# A nanobody against an SCP-2 family protein, change by change

The starting design was a nanobody (VHH) seated on a largely helical surface of an SCP-2 sterol transfer family protein from a Gammaproteobacteria bacterium.

Target: MLNLFGNDWMSKYKDEWNKDPYLAKKLNEIKFTSTIGYGFPDEPRPRACIVIKNGYVVEAGNYTGQPLNWDLRAKQTHWEEWINREVSSTGLGLAWSTGKLKFIKGDYKEMIKSPAMSSPFIKSFSAMSRIS

Starting nanobody: QVQLVESGGGLVQPGGSLRLSCAASGFTFSESIMSWVRQAPGEGFEWVSSIFPGGITIDGDSAKGRFTTSRDDAKNTLYLQMSNLQPEDTGVYYCATGPFFFFPDPDASWGQGTQVTVSS

Numbering runs sequentially along each chain, not by an antibody scheme. In the binder's CDR1, Ile33 lay against target Thr90, Gly93 and Leu94. CDR2 reached from that helix across to target Lys109, Ile112 and Lys113, while CDR3 met Ser89, Thr90, Pro115, Ser119 and Ile122. All structures and binding effects here came from computation rather than experiment.

## CDR3 and its neighbours around the target's Thr90 helix

The first mutant, p.Pro99Val, replaced a CDR3 proline resting on target Ser89 and Thr90. Predicted affinity rose, making this the incumbent, the best design so far. Val99 kept both contacts and added a backbone hydrogen bond to Thr90, plausibly because valine has the amide hydrogen that proline lacks. The backbone of binder Asp59 also bonded to target Lys113.

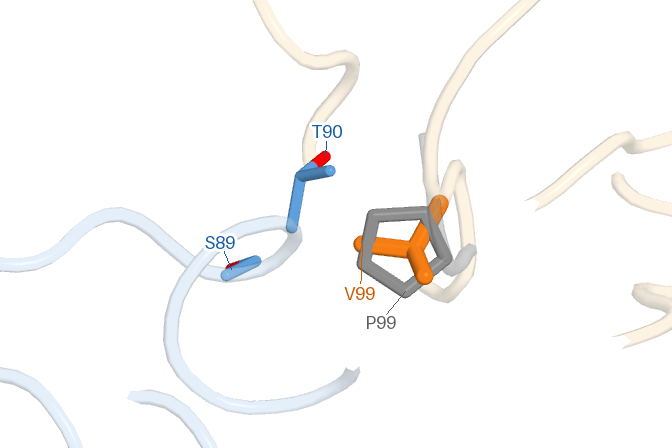
The p.Pro99Val change, with the old side chain gray, the new one orange, and target Ser89 and Thr90 blue. Each close-up shows one of several predicted models, with close polar atoms joined by dashes; some don't hold up in repeat predictions, and the text doesn't count them.

Next came p.Phe52Ser with p.Asp105Trp. In CDR2, Phe52 had covered target Gly93, Trp96 and Ser97, while CDR3's Asp105 hydrogen-bonded to Thr90. Predicted affinity fell sharply, and the pair was dropped. No reliable pose emerged, so the cause could have been the lost ring, a bulky indole at a polar site, or both.

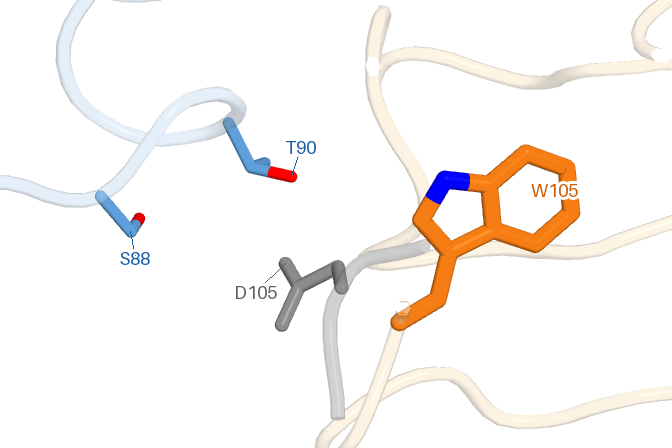
The p.Asp105Trp change, overlaid on the earlier design's pose, beside target Ser88 and Thr90.

The changes p.Phe102Pro and p.Phe103Tyr altered adjacent CDR3 rings, the former touching target Lys113 and Pro115, the latter Ser119. Together they were predicted to strengthen binding, and both were kept. Pro102 settled against target Ser118, Ser119 and Ile122, and Tyr103's backbone bonded to Ser89. Binder Asp105 gained a bond to the target's Thr90 backbone, although the recent bonds from Val99 and Asp59 disappeared. The loop seemed to have reseated, but neither change was tested alone.

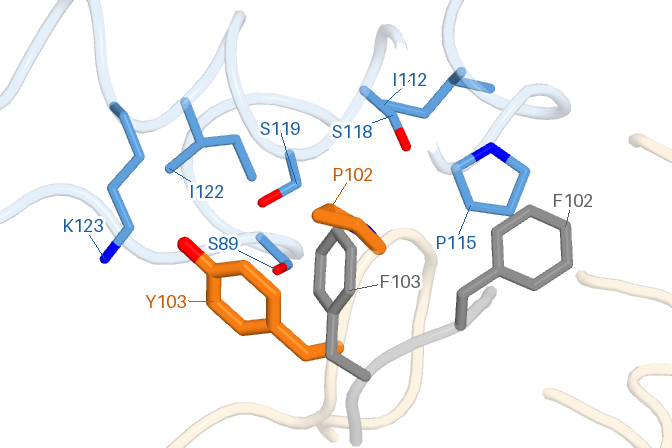
The p.Phe102Pro and p.Phe103Tyr changes near target Ser89, Pro115, Ser118, Ser119 and Ile122.

## CDR2 and CDR3 across the helical face

Another mutant combined p.Pro53Val, at a CDR2 residue lying on target Leu94, with p.Gly98Gln, at a CDR3 residue grazing Thr90. It was predicted to weaken binding greatly and was discarded. The complex could not be modelled with confidence. Proline and glycine both have unusual backbone preferences, so either replacement might have distorted a loop.

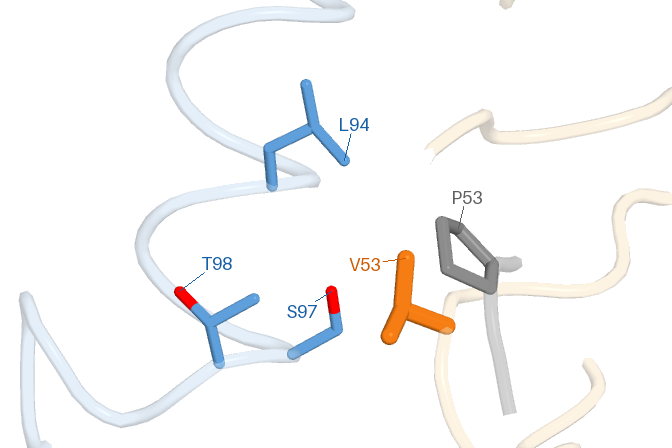
The p.Pro53Val change beside target Leu94, Ser97 and Thr98.

With p.Phe52Leu and p.Pro102Phe, the binder exchanged its ring over target Gly93, Trp96 and Ser97 and its proline against Ser118, Ser119 and Ile122. A steep fall in predicted affinity left the incumbent in place. There was no trustworthy pose to inspect. Phe102 had been compatible with the starting pose, which cast some suspicion on Leu52: a branched side chain may cover a helix less well than a flat ring.

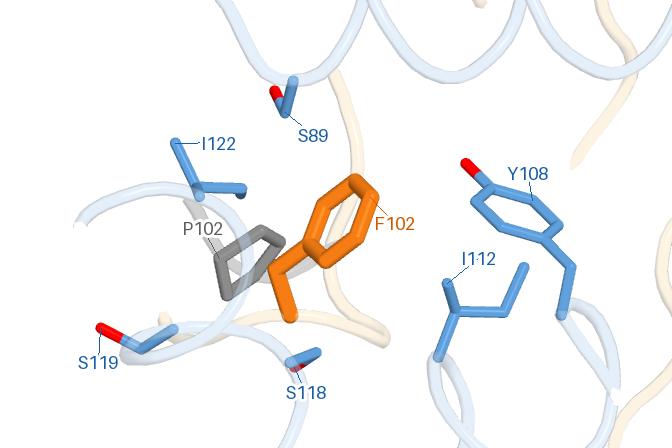
The p.Pro102Phe change among target Ser89, Tyr108, Ile112, Ser118, Ser119 and Ile122.

Within CDR2, p.Phe52Ala removed that same ring, while p.Ile58Thr shortened a side chain leaning on target Lys109 and Lys113. Predicted affinity dropped heavily, and neither was retained. No convincing placement was found. Both changes removed nonpolar surface, perhaps uncovering the helix at Gly93 and the lysines' hydrocarbon stems.

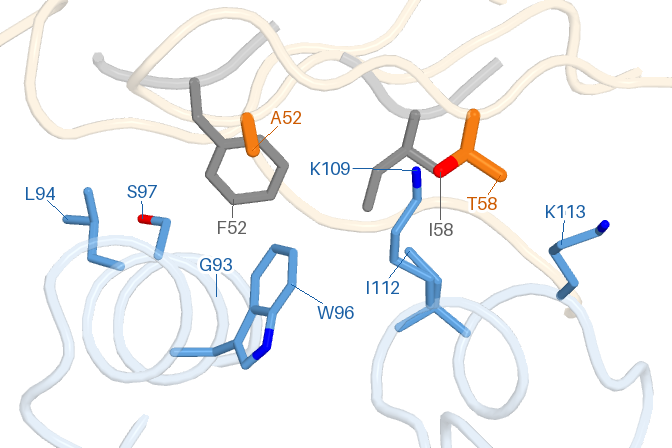
The p.Phe52Ala and p.Ile58Thr changes facing target Gly93, Trp96, Ser97, Lys109 and Lys113.

## The surface around target Ile112

In CDR3, p.Phe100Leu and p.Phe101Gly replaced rings that both touched target Ile112, with Phe101 also reaching Lys113. Predicted affinity rose substantially, and this mutant became the incumbent. Leu100 held Ile112, added contact with Thr90 and bonded through its backbone to Ser89, whereas Gly101 only brushed Ile112.

Elsewhere, binder Ile58 gained target Ile112, and Pro102 moved from Ser118, Ser119 and Ile122 to Pro115. Less bulk and a more flexible backbone may together have improved the fit, despite binder Lys64 approaching the like charge of target Lys113.

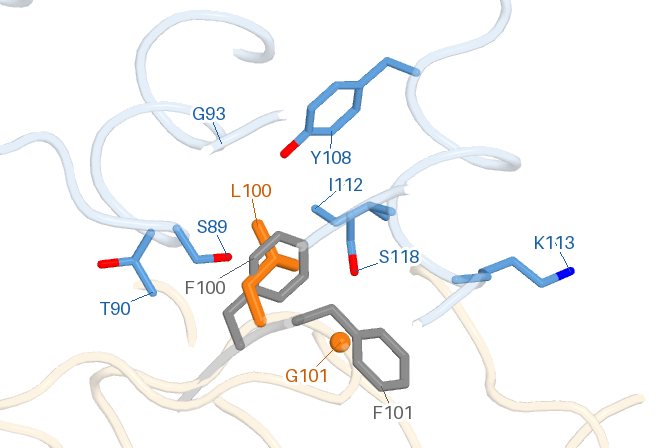
The p.Phe100Leu and p.Phe101Gly changes near target Ser89, Thr90, Ile112 and Lys113.

The following mutant paired p.Phe52Asn, over target Gly93, Trp96 and Ser97, with p.Ile56Asp, at a CDR2 residue that scarcely reached Lys109. Binding was predicted to weaken severely, so the incumbent stayed. The pose was uncertain. Any attraction between the new aspartate and Lys109 apparently failed to offset making both hydrophobic positions polar.

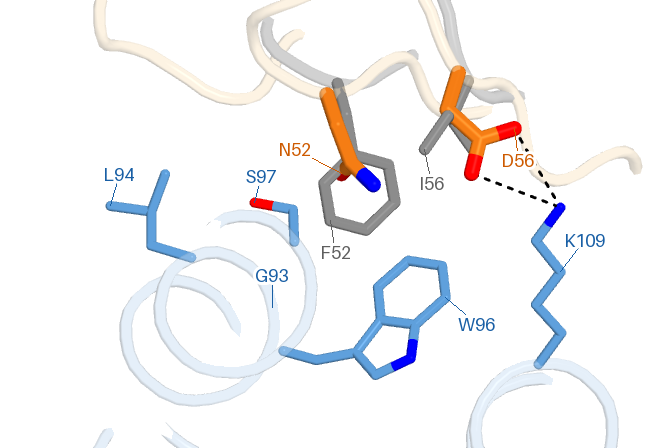
The p.Phe52Asn and p.Ile56Asp changes with target Gly93, Leu94, Trp96, Ser97 and Lys109.

## The CDR3 edge near target Ser119

Binder Ile58 now touched target Lys109, Ile112 and Lys113, and Tyr103 rested on Ser119. Introducing p.Ile58Leu and p.Tyr103Leu left predicted affinity essentially unchanged, and the incumbent was retained. Leu58 kept only Lys109, while Leu103 met Ser118 and Ser119. A loss and a gain may have cancelled, or both changes may have mattered little.

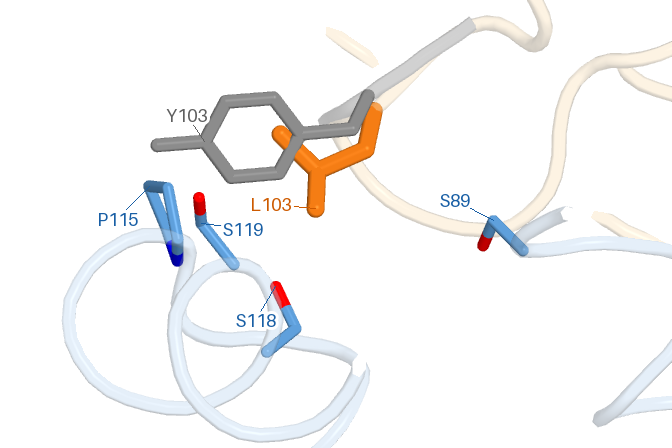
The p.Tyr103Leu change beside target Ser89, Pro115, Ser118 and Ser119.

On its own, p.Tyr103Ser removed the ring lying against target Ser119. This was predicted to weaken binding and was not adopted. Ser103 made only glancing contact with Ser118 and Ser119, suggesting that the position needed enough bulk to reach the helix.

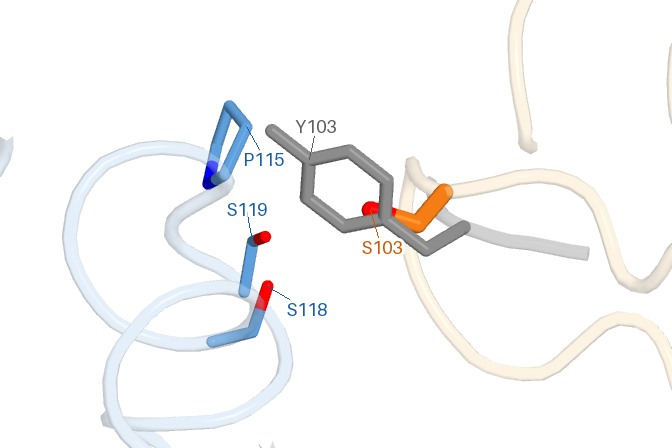
The p.Tyr103Ser change near target Pro115, Ser118 and Ser119.

Then p.Tyr103Trp enlarged the ring on Ser119, while p.Asp105Glu lengthened an acid that touched target Ser88 and bonded to Thr90 and the Ser89 and Thr90 backbone. Predicted affinity fell, and the pair was set aside. The contacts did not explain why: Trp103 still met Ser119, and Glu105 kept those hydrogen bonds and added one to Ser88.

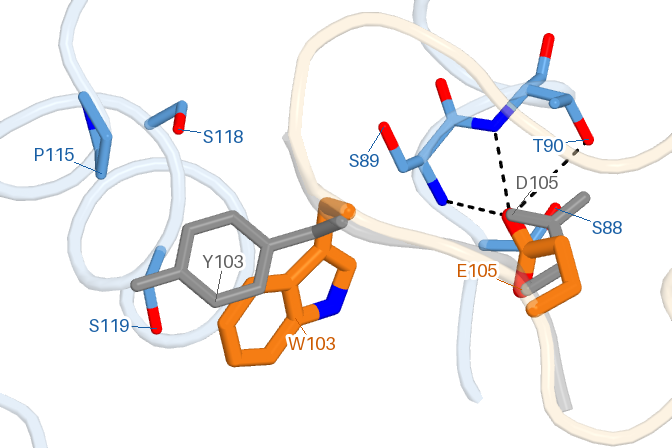
The p.Tyr103Trp and p.Asp105Glu changes with target Ser88, Ser89, Thr90 and Ser119.

## Along target Ser88 to Leu94 and nearby

The single change p.Pro53Gln replaced the binder proline sitting on target Leu94. Predicted affinity declined, so proline stayed. Gln53 found no lasting partner, though binder Asp105 gained a hydrogen bond to target Ser88. Proline probably supplied a compact nonpolar contact, a useful loop shape, or both.

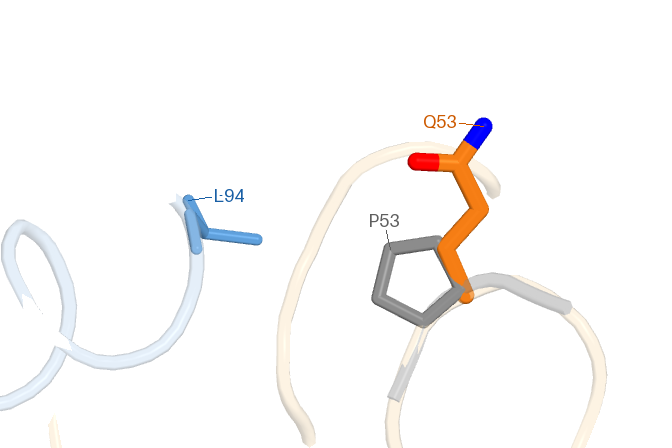
The p.Pro53Gln change beside target Leu94.

In p.Leu100Pro with p.Pro102Tyr, the outgoing leucine had touched target Thr90 and Ile112 and bonded to Ser89, and the outgoing proline had touched Pro115. The mutant was rejected after a large fall in predicted affinity. Tyr102 kept Pro115, but Pro100 lost the hydrogen bond and hardly reached Ile112, while binder Asp105 lost Ser88 and its bond to Ser89. Proline's missing amide hydrogen offered a likely reason, although the tyrosine could have contributed.

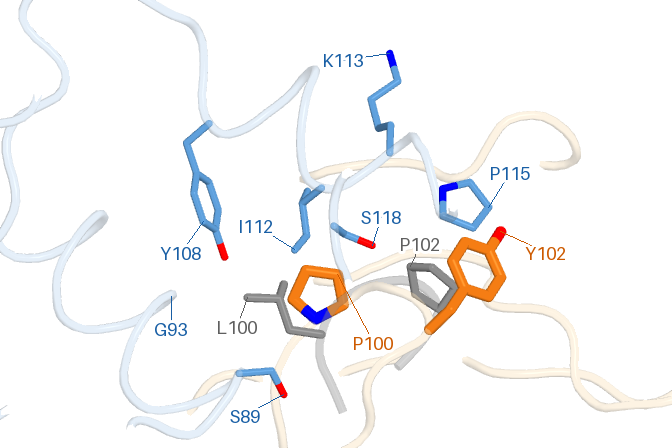
The p.Leu100Pro and p.Pro102Tyr changes near target Ser89, Ile112, Lys113 and Pro115.

Charge was altered by p.Phe52Glu, over target Gly93, Trp96 and Ser97, and p.Asp105Arg, against Ser88, Ser89 and Thr90. Predicted affinity plunged, and neither change was carried forward. No dependable pose remained. Burying glutamate would probably be costly, and arginine would be a poor match for the start of a helix, where exposed backbone amides favor an acid.

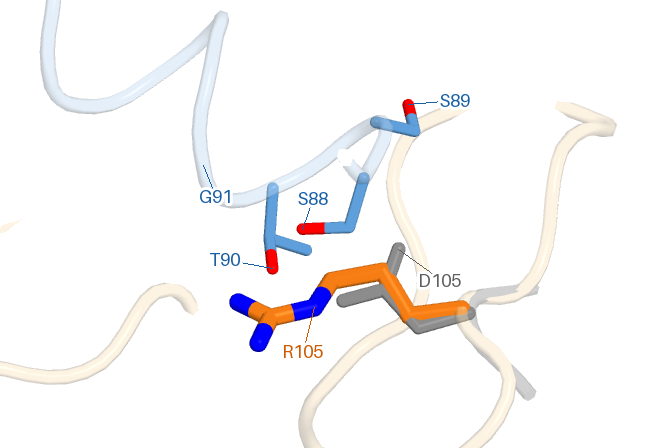
The p.Asp105Arg change, overlaid on the earlier design's pose, with target Ser88, Ser89, Thr90 and Gly91.

In CDR1, p.Glu31Gly removed the side chain of a residue that only skimmed target Leu94. Predicted affinity held roughly steady, and the incumbent remained. Gly31 was just as peripheral, suggesting that the glutamate had contributed little.

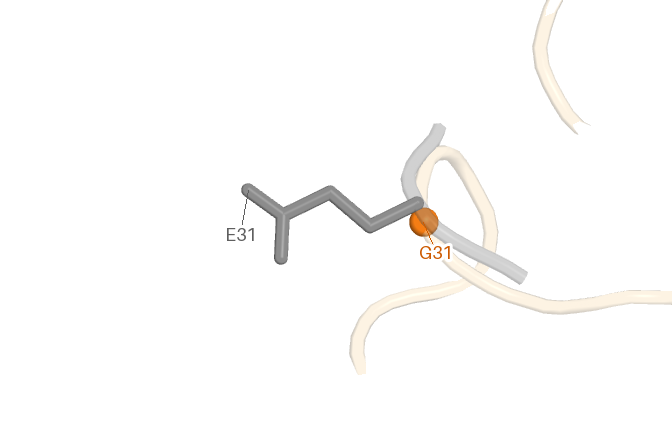
The p.Glu31Gly change, with no target residue close enough to be drawn.

## The interface as a whole

The best design carried p.Pro99Val, p.Phe100Leu, p.Phe101Gly, p.Phe102Pro and p.Phe103Tyr, all in CDR3. Its interface was confidently modelled, and its predicted affinity was far above the starting design's.

Final nanobody: QVQLVESGGGLVQPGGSLRLSCAASGFTFSESIMSWVRQAPGEGFEWVSSIFPGGITIDGDSAKGRFTTSRDDAKNTLYLQMSNLQPEDTGVYYCATGVLGPYPDPDASWGQGTQVTVSS

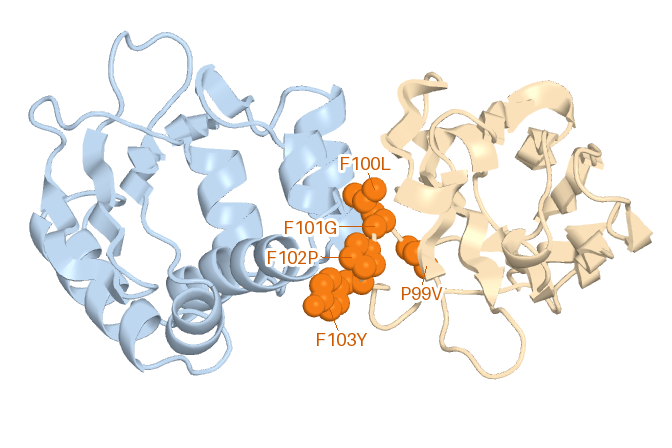
The final complex, with the target pale blue, the binder pale orange, and side chains differing from the start as orange spheres.

The predictions favored nonpolar cover from binder Ile33, Phe52 and Pro53 around target Gly93 and Leu94, with aliphatic Ile58 against Lys109, Ile112 and Lys113. In CDR3, they favored valine, leucine, glycine and proline at 99 to 102 over the original ring-rich stretch, with the backbone at 100 free to bond to target Ser89. They also favored a sizeable side chain at 103, such as tyrosine or possibly leucine, and a short acid at 105 facing the target's Ser89 and Thr90 backbone.

The clearest things to avoid were serine at binder position 103 and glutamine at 53, each tested alone. Replacing Phe52 or Asp105, enlarging Gly98, or putting proline at 100 also accompanied lower predicted affinity, but always alongside another change.